# Mutating a minibinder against an alcohol dehydrogenase

The target was a protein from Actinomycetota annotated as an alcohol dehydrogenase; the sequence used may represent just one domain.

Target sequence: MRSDQRLCTRNGCREEARVALTFQYANSVIWVDHLSDERRPQVYEFCEIHWNRFAPPTGWTLEDRRRTVVLPFVHRLAG

The binder was a helical miniprotein of 69 residues.

Starting design: SPEKLKKYKMTFYLMAQLFDDIDPKEAERVADKITEEDVEDVEKAHRAFQNGDYDKAKKLMLKLIKKLQ

In silico complex, binder last:
Amino acid sequence: MRSDQRLCTRNGCREEARVALTFQYANSVIWVDHLSDERRPQVYEFCEIHWNRFAPPTGWTLEDRRRTVVLPFVHRLAG
Amino acid sequence: SPEKLKKYKMTFYLMAQLFDDIDPKEAERVADKITEEDVEDVEKAHRAFQNGDYDKAKKLMLKLIKKLQ
């Protein structure tokens, strides 16, 4: 059994982690990203099921960075 | 650091969201009441959680909820 297997942080969950949460405490922002190649401190990793149930605490903002912004003025995919 | 307390409040809230039978709204209210004197209790619960001892982690969190409600 390898310790580098990435499982969902949810108690007792056996699903593979899919989503990484990074907490920026100064501004009360939660960044939502795809899993990176390296584990980072203070990152909680959820499977899709538990990510869908997650609610940020009052005063915190979720910024979902997993999707390419399709708005024409900010992040435009070439192609 | 000045944000250390905020980190422990979020840590408590996140752990609570990971147990099906802890109400997220109650967990948020309790997290708001966490002070520096409660940090050791949160850290103890978090360490149990990180070690996979979820029964111990939940018991410690419920004890803290009862203390601070």

The site on the target took in strand residues F23, S28, I30, Y44 and F46, helical residues including Y25, H50 and R53, and loop stretches at C8 to N11, P41 to Q42 and F54 to W60. All complexes here were computer models, so every binding outcome is a prediction and not a measurement.

Each mutant was made from, and compared with, the best design so far, called the incumbent. Mutations always refer to the binder.

## 1. T11H + L14V + Q17S

All three mutations lay in helix 1. The starting design could not be placed reliably on the target, so the old residues had no assignable contacts.

The modelled interface improved, and this mutant became the incumbent. H11 hydrogen-bonded to the target's Y25 and Y44, V14 nestled against its F23, Y44 and F46, and S17 touched its F54. A compact hydrophobe flanked by polar groups plausibly suited this aromatic surface, though no single mutation could be credited.

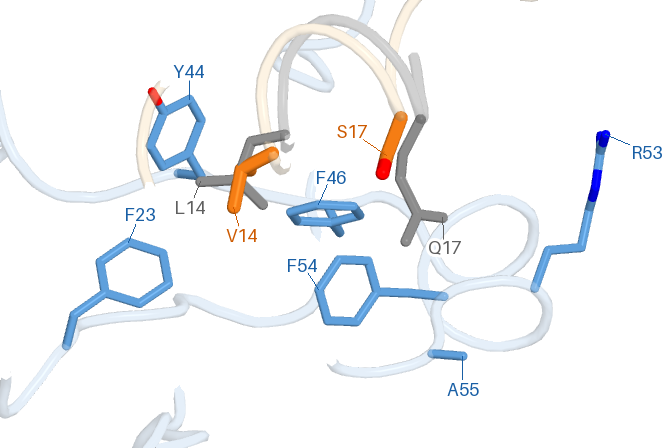
L14V and Q17S near target F23, Y44, F46 and F54, with old side chains gray, new ones orange and target residues blue. Throughout, dashed lines are the polar contacts of just the one model drawn; the description keeps to bonds found in a majority of the models.

## 2. Y13F + E28L + F49V

Y13, in helix 1, had rested against target F54 and P57 and hydrogen-bonded to the A55 backbone. E28, in helix 2, had touched target P57 and hydrogen-bonded to T58, while F49, in helix 3, had met target Y44.

The predicted effect was strongly negative, and no reliable pose remained. Two mutations removed hydrogen-bonding groups and the third shrank a hydrophobic side chain; any of them could have been responsible.

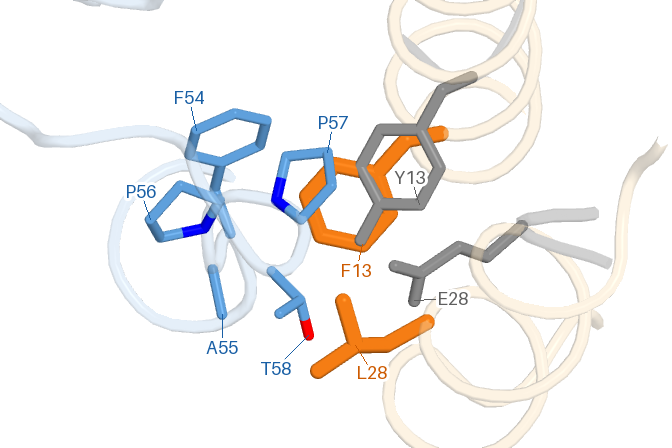
Y13F and E28L beside the target stretch from F54 to T58.

## 3. V14N + D20A + F49M

V14 had sat among target F23, Y44 and F46, and F49 against Y44. D20, in the loop after helix 1, had no consistent partner.

The modelled interface deteriorated sharply, leaving the binder's placement uncertain. Burying a polar amide among aromatic rings was a likely cost, but the other mutations may have contributed.

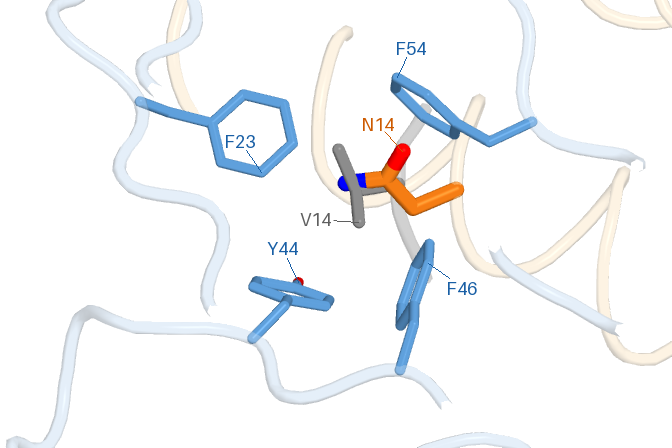
V14N among target F23, Y44, F46 and F54.

## 4. Y54E

The binder's Y54, in helix 4, had only grazed target N11.

The predicted effect was neutral, and the incumbent stayed. E54 formed a salt bridge with target R10 and a hydrogen bond to the N11 backbone. The cost of stripping water from charged groups may have offset these gains.

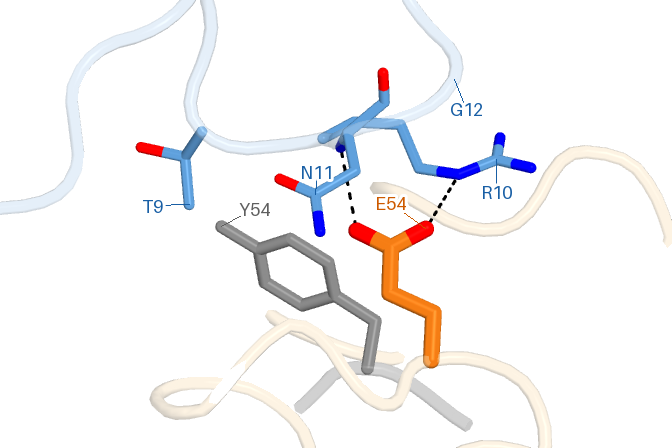
Y54E beside target T9, R10, N11 and G12.

## 5. Y54M

Here methionine replaced the same tyrosine, with its marginal contact to target N11.

The modelled interface was essentially unchanged. M54 found no lasting partner, which suggested that the ring had been contributing little.

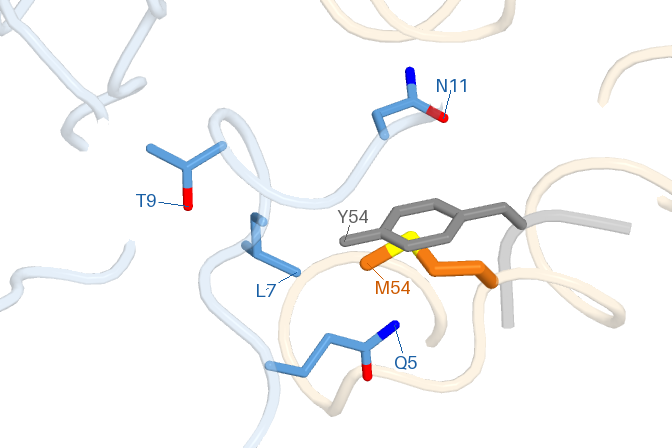
Y54M with target Q5, L7, T9 and N11.

## 6. M10Q

M10, in helix 1, had reached into a hydrophobic cluster of target F23, Y25, I30, P57 and W60.

This single mutation had a large negative predicted effect, and the model no longer settled on a pose. Glutamine resembles methionine in length, so polarity was the likely problem: its amide would have given up water for largely nonpolar surroundings.

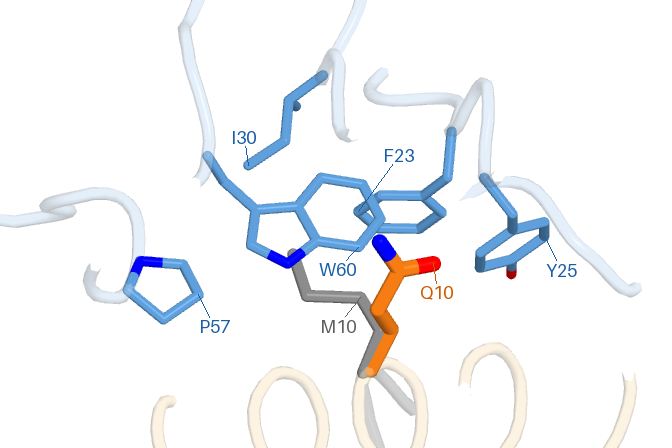
M10Q, laid onto the earlier design's pose, among target F23, Y25, I30, P57 and W60.

## 7. E28D + H46K + Q50M

E28 had engaged target P57 and T58. In helix 3, H46 had brushed target P41 and Y44, and Q50 had hydrogen-bonded to the P41 backbone.

Overall the modelled interface held level, so nothing was carried forward. D28 preserved the glutamate's contacts, K46 had no regular partner, and M50 lay against target Y44. The binder's H11 lost its bond to target Y25, while Y13 and L18 gained packing. Gains and losses may have cancelled.

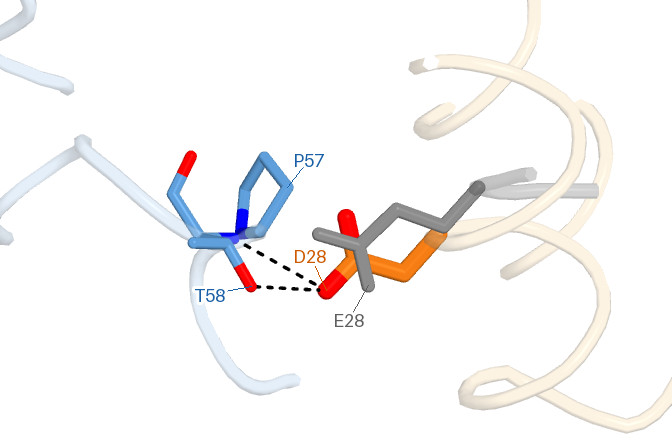
E28D next to target P57 and T58.

## 8. K6T + F19I + Y54R

K6, in helix 1, had hydrogen-bonded to target S28 and the Y25 backbone while lying against W60. The binder's loop residue F19 had touched target N11, as had Y54, faintly.

The predicted effect was negative, with no dependable pose. Threonine was probably too short to replace the lysine's interactions, and arginine may have been repelled by target R10, but neither was tested alone.

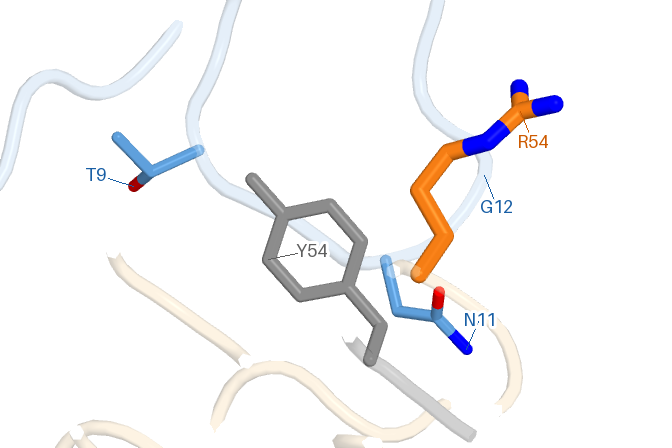
Y54R near target T9, N11 and G12.

## 9. M10L

This mutation altered the methionine lodged among target F23, Y25, I30, P57 and W60.

The modelled interface improved, making this the new incumbent. L10 kept those partners except I30; the binder's H11 also gained contact with target F23, and L18 with H50. Unlike glutamine, leucine preserved the nonpolar character, and its shorter, less flexible side chain may have seated the helix better.

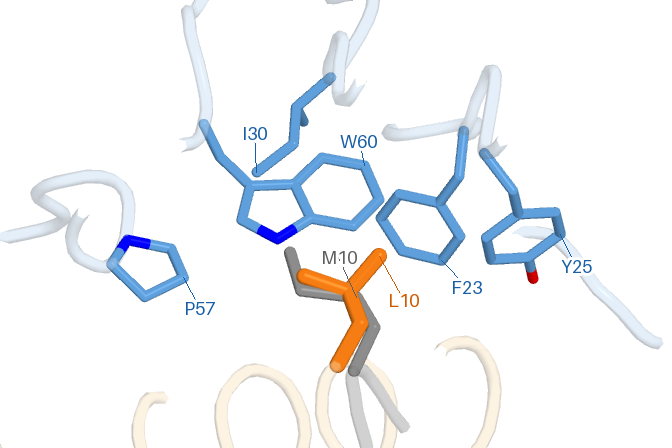
M10L among target F23, Y25, I30, P57 and W60.

## 10. E28D

E28 had touched target P57 and hydrogen-bonded to both the side chain and backbone of T58.

The predicted effect was negligible, and the incumbent stood. D28 reproduced those interactions, although the binder's V14 lost touch with target F54. Either length of acidic side chain apparently served.

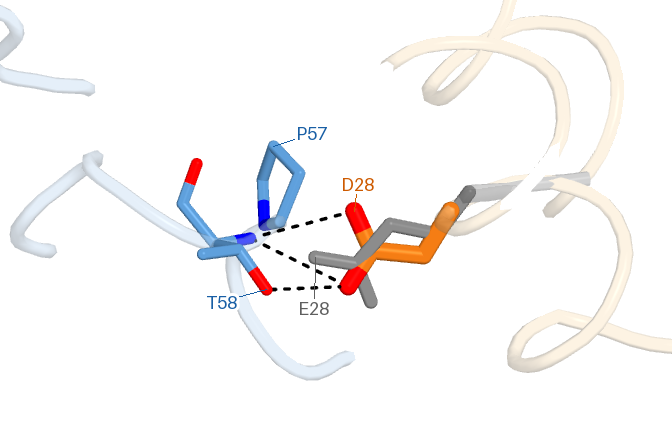
E28D with target P57 and T58.

## 11. K7Y + S17D + D55E

In helix 1, K7 had lain against target Y25, and S17 against F46 and F54. D55, in helix 4, had no persistent contact.

The modelled interface deteriorated. Y7 still met target Y25 and E55 remained unengaged, but D17 retained only F54. The binder's L18 and D20 both lost target H50, despite new packing by L18 and F19 elsewhere. A charge beside the aromatic rings may have displaced this end of the helix, though S17D was not isolated.

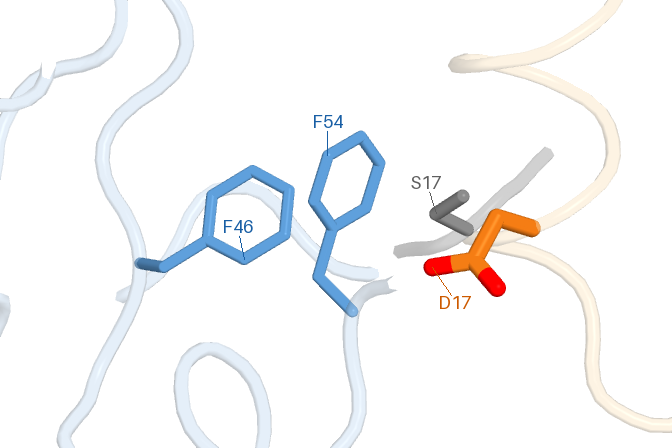
S17D beside target F46 and F54.

## 12. K7Y + Y13K + D20E

K7 had contacted target Y25, and Y13 had engaged F54, A55 and P57. In this incumbent, D20 hydrogen-bonded to target H50 and formed a salt bridge with R53.

A strongly negative predicted effect followed, and the binder could not be placed with confidence. Since a pose had survived K7Y in the previous mutant, suspicion fell more on losing the ring at position 13 or lengthening the acid at 20.

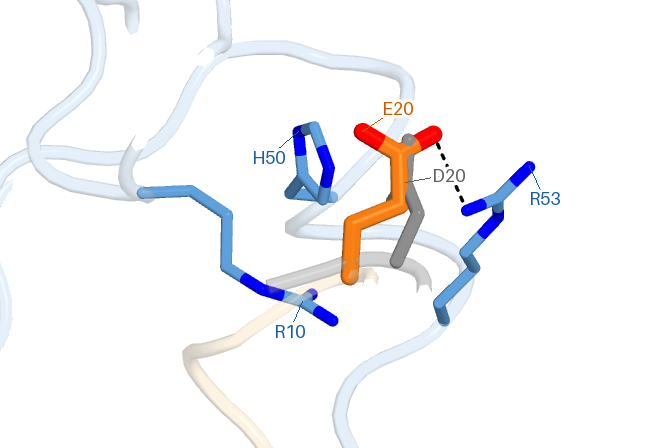
D20E near target R10, H50 and R53.

## 13. M15Y

M15, in helix 1, had leaned against target Y44.

The modelled interface deteriorated greatly. Y15 kept that contact and even added a hydrogen bond to it, but the binder's H11 lost target F23, and V14 and S17 both lost F46. The bulky ring probably levered the helix away from the aromatic surface, costing more than the new bond returned.

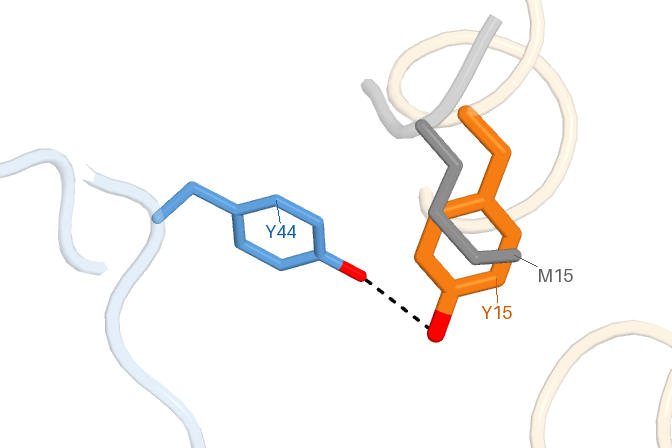
M15Y against target Y44.

## 14. L18N

L18, at the end of helix 1, had contacted target F46 and H50.

The predicted effect was negative. N18 still touched F46 but left H50, forming hydrogen bonds with target T9 and the backbone of R10 and N11. Meanwhile the binder's H11 lost target Y44, and V14 lost F46. The new polar interactions seemed to draw the helix toward the loop at the expense of its central packing.

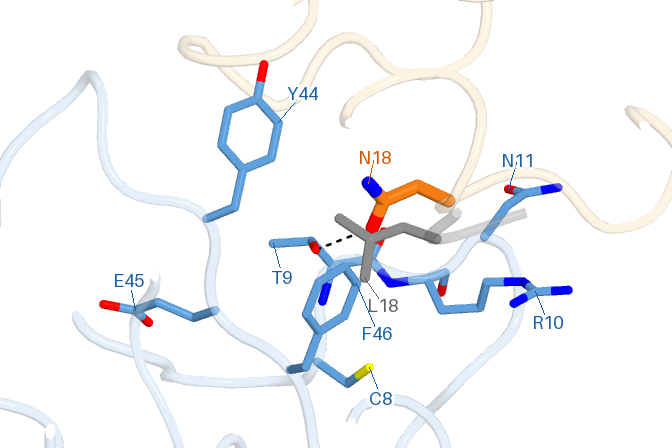
L18N with target C8 to N11 and Y44 to F46.

## 15. P24L + E28D + D32Q

These mutations all fell in helix 2. P24 and D32 had lacked stable contacts, whereas E28 had engaged target P57 and T58.

The modelled interface improved, and all three were carried into a new incumbent. L24 grazed target R53, D28 kept the hydrogen bonds, and both D28 and Q32 pressed against T58, although D20 lost its salt bridge to target R53. Because E28D alone had been neutral, the gain probably required at least one of the other mutations.

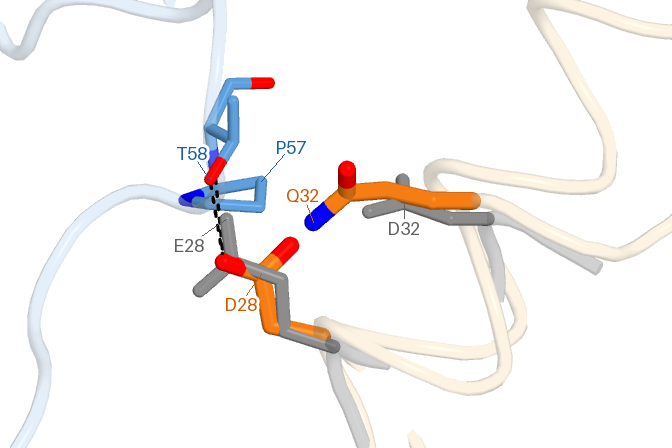
E28D and D32Q beside target P57 and T58.

## 16. Y54S

In the current incumbent, Y54 had no sustained contact with the target.

The predicted effect was large and positive, and this mutant took over as incumbent. S54 fitted against target R10 and N11 and hydrogen-bonded to the N11 backbone. The binder's F19 and F49 also reached R10, and L18 gained a backbone hydrogen bond to target H50. A small residue may have let the loop approach more closely than tyrosine, methionine or glutamate allowed, although the last two were tested on an earlier incumbent.

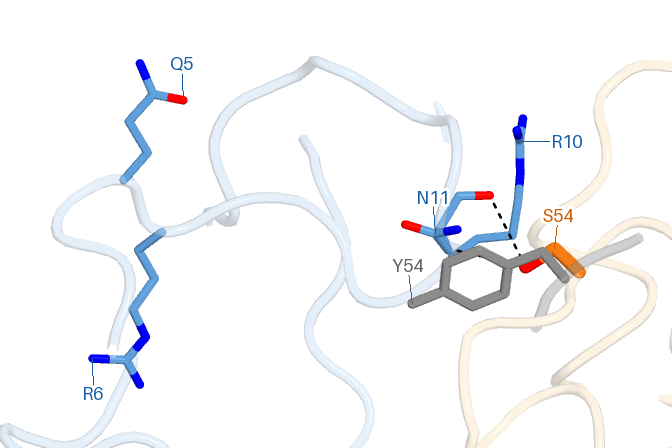
Y54S with target Q5, R6, R10 and N11.

## 17. L10I + F19N + D28L

L10 had sat against target F23, Y25 and W60, and F19 against R10. D28 had touched target P57 and hydrogen-bonded to T58.

The modelled interface deteriorated severely, so the incumbent was retained. I10 kept the leucine's partners and added P57, but N19 scarcely reached R10, and L28 lost T58. The binder's L18 also lost its backbone hydrogen bonds to target R10 and H50. Weaker anchoring at both loops was a plausible cause, though blame could not be apportioned.

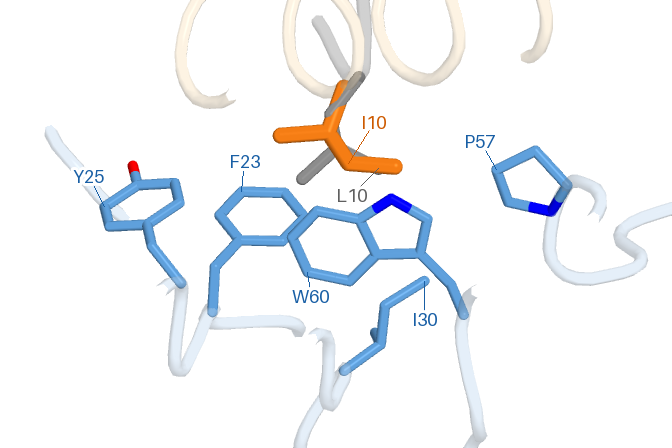
L10I among target F23, Y25, I30, P57 and W60.

## The final design and the target's preferences

Mutant 16 was the best overall, with a confidently modelled interface far better than the start. It carried M10L + T11H + L14V + Q17S + P24L + E28D + D32Q + Y54S.

Final design: SPEKLKKYKLHFYVMASLFDDIDLKEADRVAQKITEEDVEDVEKAHRAFQNGDSDKAKKLMLKLIKKLQ

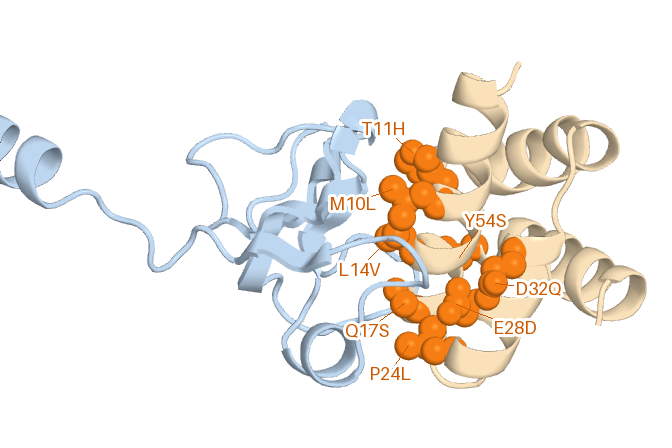
The final complex, with the target pale blue, the binder pale orange and side chains that differ from the start as orange spheres.

The predictions favored a helix 1 fitted closely to the target's aromatic surface. Binder position 10 called for a hydrophobe, with leucine preferred to methionine, against target F23, Y25 and W60. Leucine at 18 and methionine at 15 fared better than a polar and a bulkier replacement, respectively. The binder's K6, H11, Y13, V14 and S17 completed this face, though the evidence for each came only from combined mutations.

Around that core, the models favored small, polar serine at binder position 54 beside target R10 and N11, with the binder's F19 and F49 against R10 and D20 pairing with its charge. Either acid at position 28 could hydrogen-bond to target T58, and both mutants with leucine there fared poorly.

The changes to avoid, on these predictions, were polar side chains at the hydrophobic anchors, extra bulk against target Y44, and new hydrogen bonds gained at the cost of central packing.